Designing an antibody Fv against a bacterial thioredoxin-like protein

The antibody covers a mostly helical surface of a bacterial thioredoxin-like fold domain-containing protein, where leucine and aromatic side chains lie among acidic residues, next to a proline-containing loop. The structures and binding effects described here are a prediction model's presumably reasonable guesses, not measurements.

Target sequence: MPKRLNADKRESDPVGLPLLQVYVARHCPNCEEARRLARLADSLFPTLTVHVIDLDESSADGVDVFAVPTYVLNGRVCFLGNPSEEELWERLGRLVESSAKMR

Starting antibody: VH: QVQLEQSGAEVKKPGSSVKVSCKASGPITRYDIVSWVRQAPGQGLEWMGRIAPIFGIANYAQKFQGRVTFTADKSTATSYMELRSLKSEDTAVYYCARSDVRKPGLAFDVWGLGTTVTVSS VL: DIVMTQSPLSLPVIPGEPASISCRSSQSLLDSDGDNYLDWYLQKPGQSPQLLIYLASNRASGVPDRFSGSGSGTDFTLTISRVEAEDVGVYYCLQNFDKIQWTFGGGTKLEIK

In silico complex, binder last:
Amino acid sequence: MPKRLNADKRESDPVGLPLLQVYVARHCPNCEEARRLARLADSLFPTLTVHVIDLDESSADGVDVFAVPTYVLNGRVCFLGNPSEEELWERLGRLVESSAKMR
Amino acid sequence: QVQLEQSGAEVKKPGSSVKVSCKASGPITRYDIVSWVRQAPGQGLEWMGRIAPIFGIANYAQKFQGRVTFTADKSTATSYMELRSLKSEDTAVYYCARSDVRKPGLAFDVWGLGTTVTVSS
Amino acid sequence: DIVMTQSPLSLPVIPGEPASISCRSSQSLLDSDGDNYLDWYLQKPGQSPQLLIYLASNRASGVPDRFSGSGSGTDFTLTISRVEAEDVGVYYCLQNFDKIQWTFGGGTKLEIK
Repeated sequence: MPKRLNADKRESDPVGLPLLQVYVARHCPNCEEARRLARLADSLFPTLTVHVIDLDESSADGVDVFAVPTYVLNGRVCFLGNPSEEELWERLGRLVESSAKMR
Repeated sequence: QVQLEQSGAEVKKPGSSVKVSCKASGPITRYDIVSWVRQAPGQGLEWMGRIAPIFGIANYAQKFQGRVTFTADKSTATSYMELRSLKSEDTAVYYCARSDVRKPGLAFDVWGLGTTVTVSS
Repeated sequence: DIVMTQSPLSLPVIPGEPASISCRSSQSLLDSDGDNYLDWYLQKPGQSPQLLIYLASNRASGVPDRFSGSGSGTDFTLTISRVEAEDVGVYYCLQNFDKIQWTFGGGTKLEIK
């Protein structure tokens, strides 16, 4: 399991807040939809930290990402390719609810 | 365009609670956000927090954390703000306001007419 | 919290003349996409607030083009190119950059001289 910088710690975010990372690339047709879904998630879930990570500009932060778009929730890959809105919101809702209970 | 209809004026005693309603003229969607903003007499606007009505996910301004609860009934397109342990300083007009998360950065697209809450002994 | 400071507190104007209202934030409101999360609202006497400008410079639907917003980062300006009598009221800026704590400026009262 990766150390404090990859799975359980976010450098720019308060400790304990849930994190969604959406990995994208510049020459990726499905990544426009991924960016759209990331913006909606950021607005709908105010306690969720959302990072869009462009593999052409950044390294994956300790998560092995071989395809885009890829959705990583609290360090665990949850979607390869775009989920539906309903599927994504349901998963994020559970994540946010679980994190609130542990606080 | 959606209109927001708020419940009528209330007069309350210190220590009691008030629950203000905000009914939308049309169905709510998963993109809707309802915020609550208050304005004490002669004072500026103060954001109290917001709720995503379909998901029931609320976020409260720090000042009101622990004293306010937002709820929503999606079947009636109605959102509620309950403020507890009322003090005279809570005398204000309470507004609801709506936004659509598909329009990023636009916080309050539509406003209710306000509900006057007077807290006096 | 992001503190929003408006100036002036009161702005007497002559109809037909321009007016400018300043809003400053204690932190940058500029996101990674180049958007400034700053709104302007007008509250006319006895009315609910109404949106004028969002994302610092975009006019809301139905807002006359004499209203314009400018600025970036921490310094923002609302400009009224020719003030009309119906523009009287209190103007508020709002930051919605911080997802968990939105804050209004203190307001600027625009009055007819």

Numbering is sequential along each chain. At the start, heavy-chain R30 and Y31 engage target E85, while heavy-chain F55, I57 and V101 together cover target L44, F45 and W89. Heavy-chain R50 and N59 rest against target P46, and light-chain K99 forms a salt bridge with target D42. Each candidate is built on, and compared with, the best design so far, called the template.

The first candidate, light-chain L55Y in CDR-L2, is predicted to strengthen binding and becomes the template. Neither side chain makes steady contact with the target at this stage. Elsewhere, heavy-chain R50 gains a hydrogen bond to the target L44 backbone and light-chain K99 loses one to the target F45 backbone, a trade that does not clearly explain the gain.

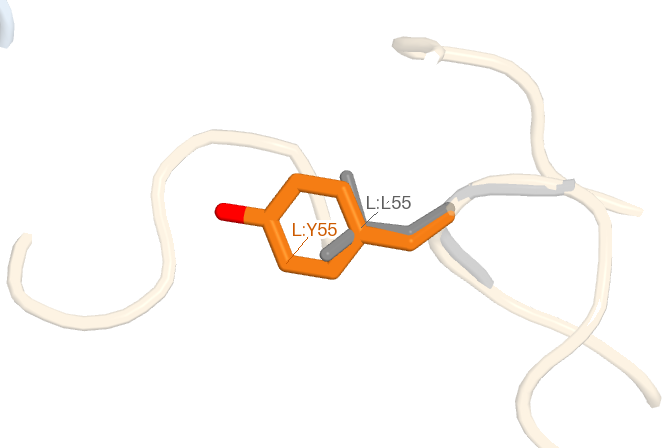
Light-chain L55Y, with the old side chain gray and the new one orange; target residues, otherwise blue, are too distant to be drawn. Each close-up shows one of several predicted models, with close polar atoms joined by dashes; a bond that most other predictions lack is treated as absent in the text.

With heavy-chain V34A and R102L, the modelled interaction gets weaker. Position 34 stays off the target, position 102 only grazes target L40 either way, and heavy-chain Y31 even gains contact with target L44. The smaller alanine may support CDR-H1 less well, but the contacts offer no explanation.

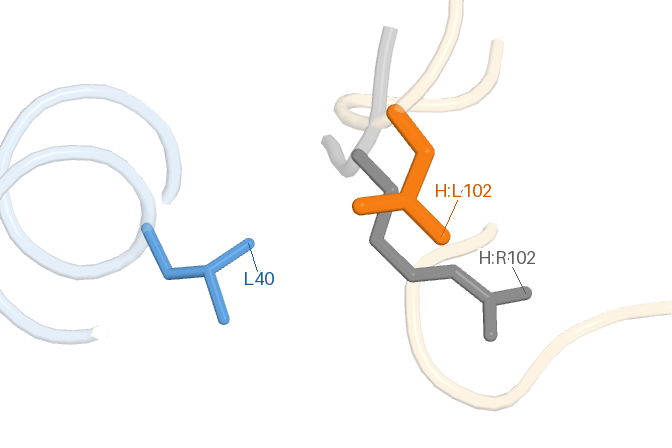
Heavy-chain R102L with target L40.

Heavy-chain R30Y is predicted to weaken binding. The salt bridge to target E85 gives way to packing against target E86 and W89 and hydrogen bonds to E86 and E90, and the antibody shifts. Although other hydrophobic contacts appear, they presumably fail to repay the lost charge pair or the altered fit.

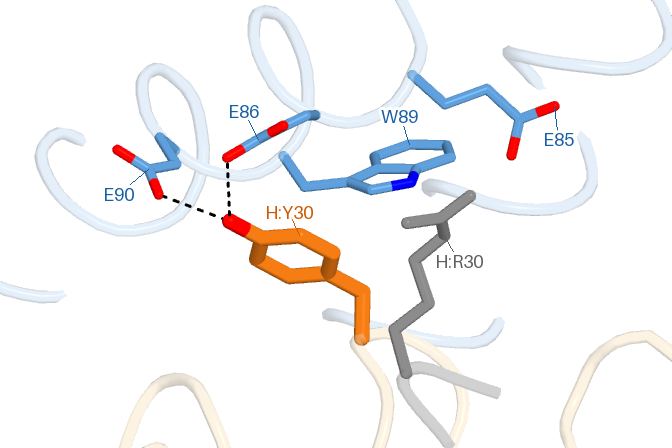
Heavy-chain R30Y with target E85, E86, W89 and E90.

When heavy-chain R30Y is paired with heavy-chain A52H, the modelled interaction gets stronger, and both edits enter the template. The pose shifts again: heavy-chain Y30 lies against target E86, W89 and E90, hydrogen-bonding to E90, while heavy-chain Y31 gains packing on target L44 and W89 and a hydrogen bond to W89. Only A52H separates this candidate from the previous one, yet histidine, like alanine, merely brushes target L44. It may help by settling the neighbouring loops.

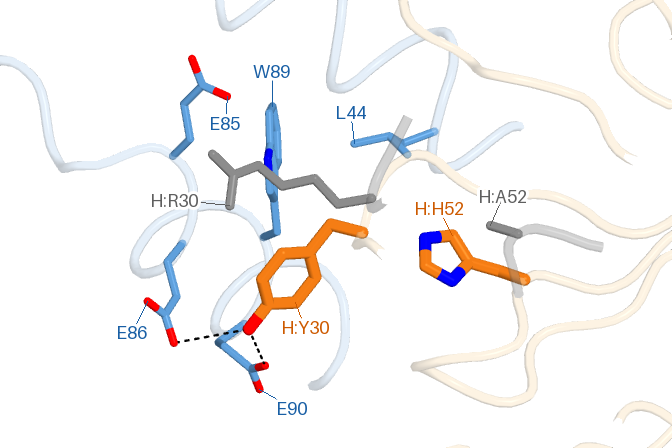
Heavy-chain R30Y and A52H with target L44, E85, E86, W89 and E90.

Light-chain Y37L, N96L, D98Y and I100G leave predicted binding about the same, so the template stands. These positions give up contacts with target R4, L5, A7 and D8, while the heavy chain gains contacts with target S43, P46 and E97. Either the gains compensate, or this grip on the target's N-terminal segment contributes little.

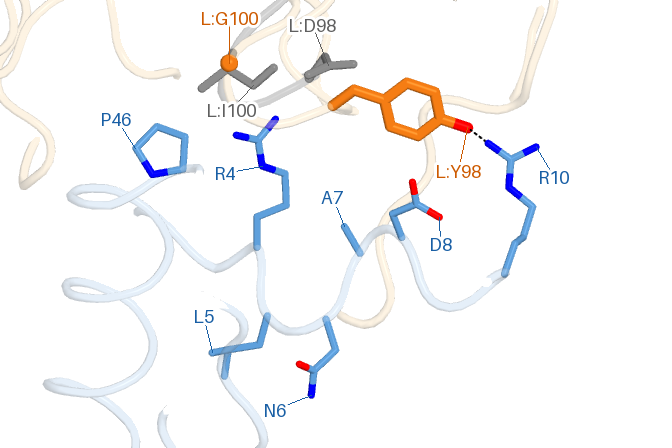
Light-chain I100G and D98Y with target R4 through D8, R10 and P46.

Heavy-chain R102L alone leaves the modelled interaction essentially unchanged and is not kept. Leucine now packs against target L40, which arginine only skimmed, a sensible hydrophobic match that is insufficient by itself. This points to V34A as the earlier liability, although the template has since changed.

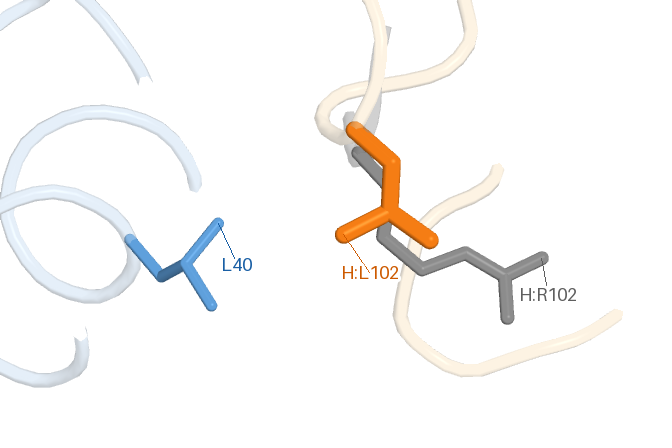
Heavy-chain R102L beside target L40.

Combining heavy-chain F55Y and R102H with light-chain D33E and Y37I is predicted to weaken binding greatly. Heavy-chain F55 sits against target F45, W89, E90 and G93. In a shifted pose, tyrosine exchanges the packing on W89 and E90 for hydrogen bonds to their backbone, suggesting that its hydroxyl fits awkwardly. Heavy-chain H102 hardly reaches target L40, and the light chain loses a salt bridge to target K3 and packing on target R4, so no single edit can be blamed.

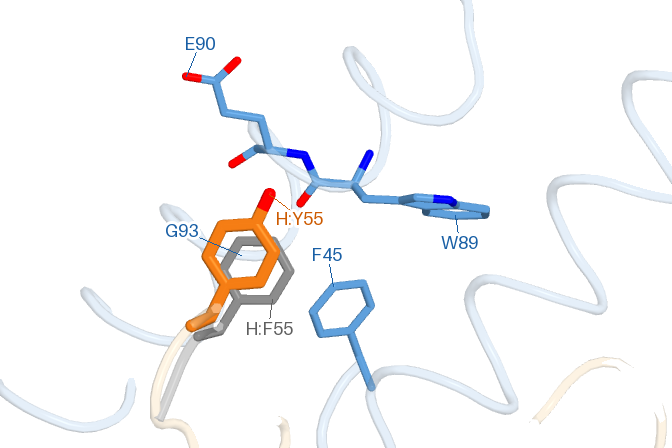
Heavy-chain F55Y with target F45, W89, E90 and G93.

With heavy-chain A58P, R102L and F108M plus light-chain N96S, the modelled interaction gets stronger, and all four are carried forward. Heavy-chain L102, H52 and I57 gain packing on target L40, L44 and E97, respectively, while light-chain S96 lacks the former hydrogen bond to target R4. Heavy-chain P58 and M108 make no steady target contact and may influence loop shape. Since R102L alone was neutral, at least one companion edit seems to matter.

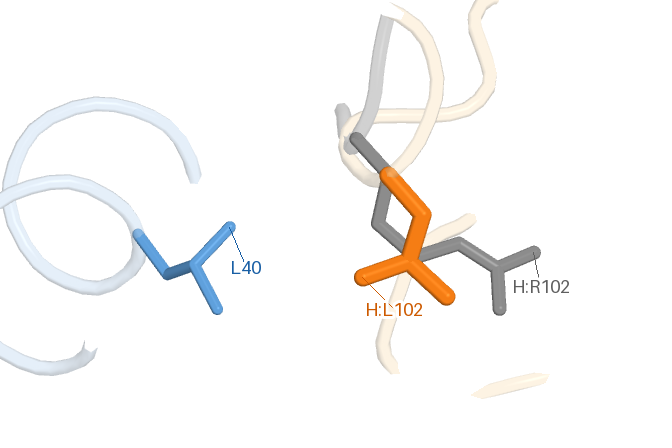
Heavy-chain R102L and target L40.

Heavy-chain I54F and K103N make no appreciable difference to predicted binding and are set aside. Neither original residue holds the target, the asparagine stays clear too, and the new ring only just reaches target E90. Both positions appear peripheral.

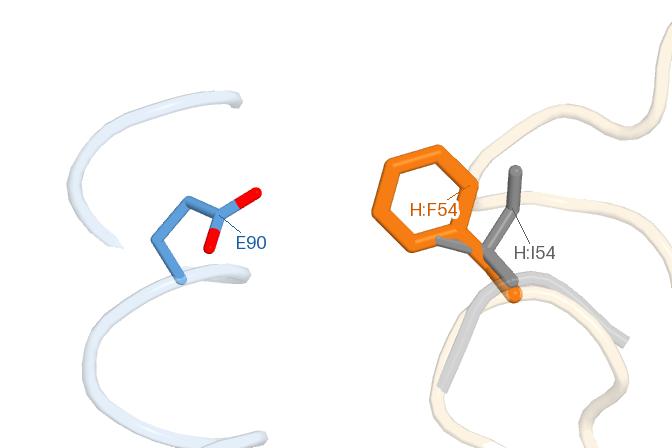
Heavy-chain I54F with target E90.

Heavy-chain I33L with the reversion L102R is predicted to weaken binding. Position 33 remains at the fringe of target L44, arginine gives up the packing on target L40, and heavy-chain R50 loses its bond to the target L44 backbone. These losses plausibly contribute, though the edits' shares are unresolved.

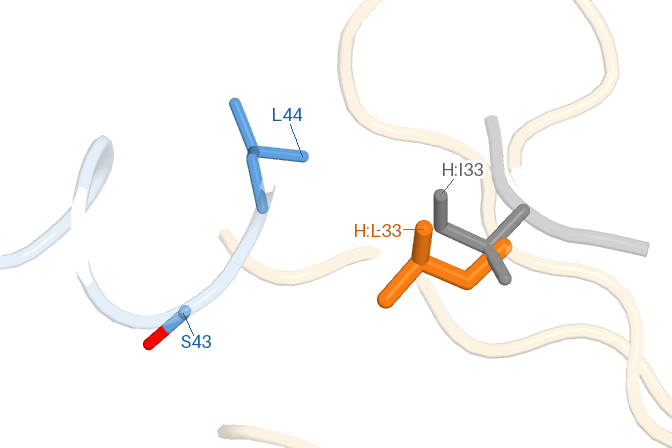
Heavy-chain I33L with target S43 and L44.

After heavy-chain F55S and light-chain D98G, the modelled interaction gets weaker. Serine loses the ring's contacts with target F45, W89, E90 and G93, the antibody shifts, and heavy-chain Y30 lets go of target E86 and E90. Light-chain D98 only brushed target L5 and N6, making the missing ring the likelier cause.

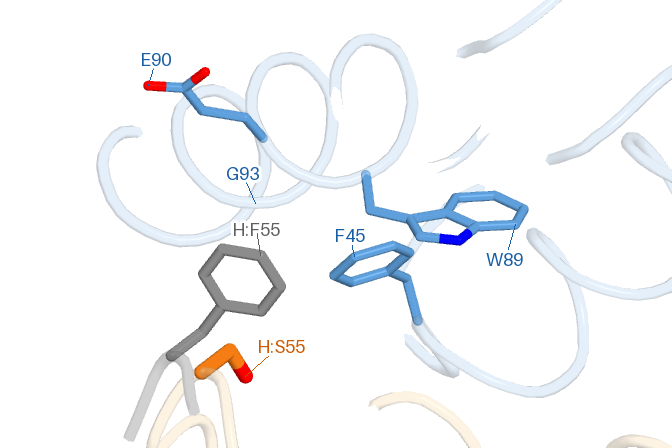
Heavy-chain F55S with target F45, W89, E90 and G93.

Heavy-chain F55W with light-chain D98N is predicted to weaken binding sharply. Tryptophan still meets target F45, W89 and E90 but loses G93, while heavy-chain Y30 and I57 lose packing on target E90 and F45, respectively. The larger ring probably disturbs its neighbours, whereas the light-chain position had little contact to lose.

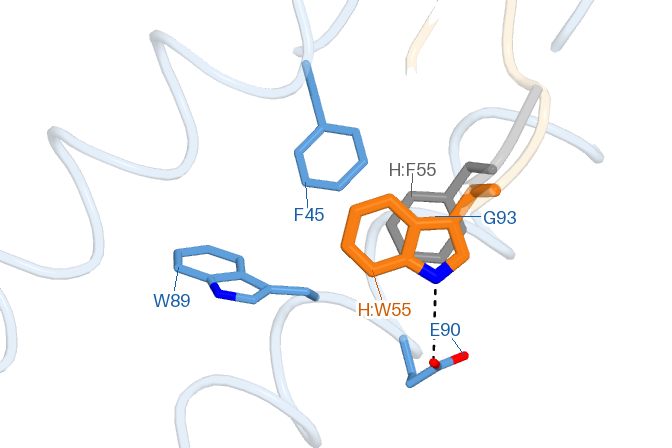
Heavy-chain F55W with target F45, W89, E90 and G93.

With heavy-chain F55P alone, the modelled interaction gets much weaker. Of phenylalanine's partners, proline keeps only target F45. Here the cost belongs to this position, probably because proline cannot span the patch to target W89 and also constrains the CDR-H2 backbone.

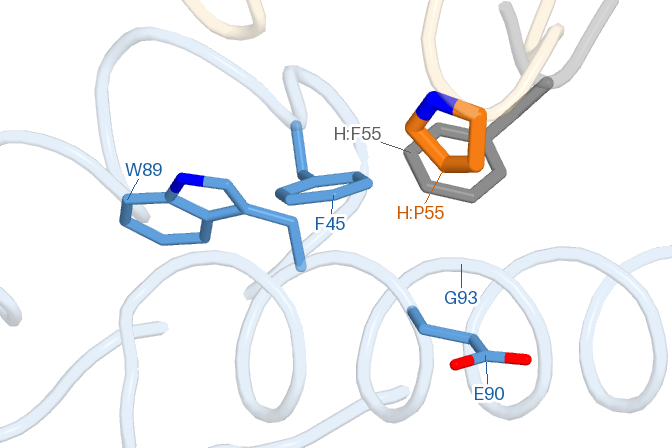
Heavy-chain F55P with target F45, W89, E90 and G93.

Heavy-chain Y31I and L106I with light-chain S32D and I100L are predicted to weaken binding severely. The antibody cannot be placed reliably, so its new contacts are unknown. In the template, heavy-chain L106 is marginal, light-chain S32 bonds to the target M1 backbone, and light-chain I100 rests on target N6 and P46. Heavy-chain Y31I is a plausible but unproven culprit, since isoleucine's side chain cannot reproduce tyrosine's hydrogen bonds to target E85 and W89.

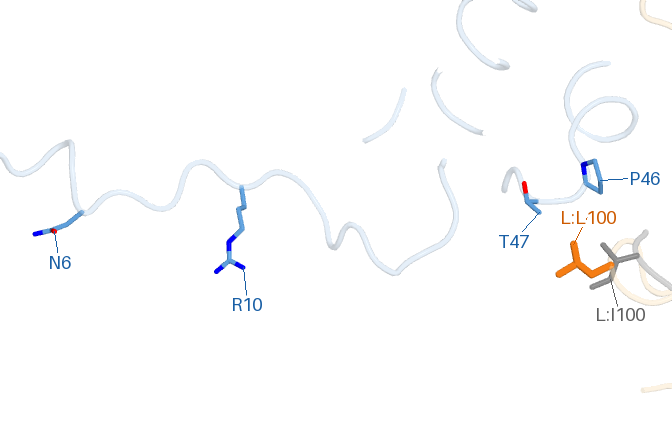
Light-chain I100L with target N6, R10, P46 and T47.

With heavy-chain Y30R, H52L, D100N and L102R, the modelled interaction gets far weaker. Heavy-chain R30 only skims the surface that tyrosine covered, and heavy-chain R102 trades packing on target L40 for a salt bridge to target E85. Heavy-chain L52 contacts target L44 and F45, while heavy-chain N100 stays off the target. Heavy-chain Y31, F55 and I57 all lose some packing, which the new contacts apparently cannot offset.

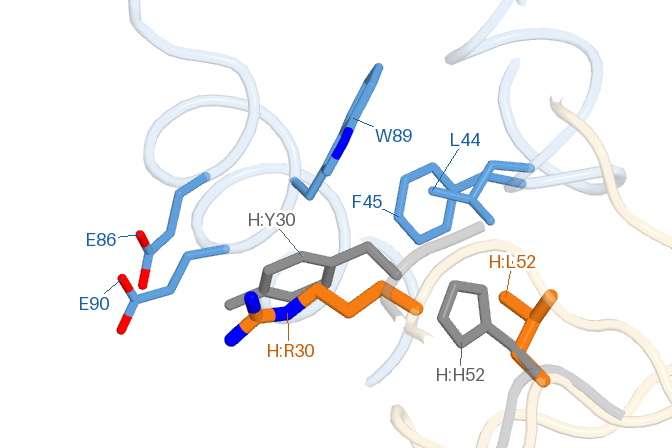
Heavy-chain Y30R and H52L with target L44, F45, E86, W89 and E90.

The best design carries heavy-chain R30Y, A52H, A58P, R102L and F108M with light-chain L55Y and N96S. It is predicted to bind far more strongly than the start, with a confidently modelled interface.

Final antibody: VH: QVQLEQSGAEVKKPGSSVKVSCKASGPITYYDIVSWVRQAPGQGLEWMGRIHPIFGIPNYAQKFQGRVTFTADKSTATSYMELRSLKSEDTAVYYCARSDVLKPGLAMDVWGLGTTVTVSS VL: DIVMTQSPLSLPVIPGEPASISCRSSQSLLDSDGDNYLDWYLQKPGQSPQLLIYYASNRASGVPDRFSGSGSGTDFTLTISRVEAEDVGVYYCLQSFDKIQWTFGGGTKLEIK

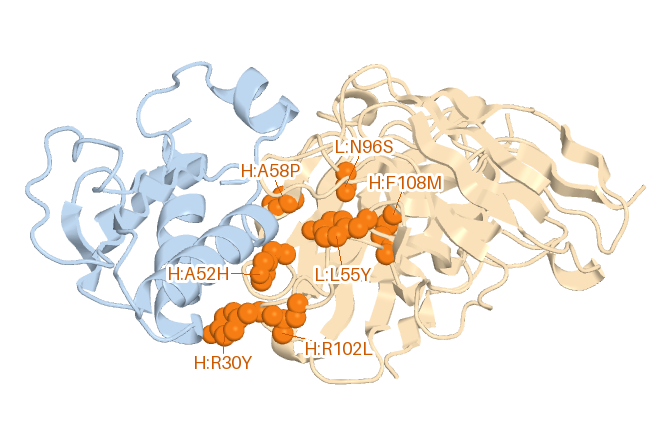
The final complex, with the target pale blue, the antibody pale orange and side chains that differ from the start as orange spheres.

Against this target, the predictions favor aromatic residues around target W89: phenylalanine at heavy-chain 55, tyrosine at heavy-chain 31, and tyrosine at heavy-chain 30 when accompanied by heavy-chain H52. Aliphatic heavy-chain I57, V101 and L102 extend the cover over target F45, L44 and L40. Polar contacts complete the model, with heavy-chain R50 bonding to the target backbone, light-chain K99 pairing with target D42, and light-chain D31, D33, D35 and Y55 surrounding target R39, though most of these are not tested individually. The predictions argue against making heavy-chain F55 smaller, larger or more polar, and against returning heavy-chain 30 and 102 to arginine once the surrounding packing is established.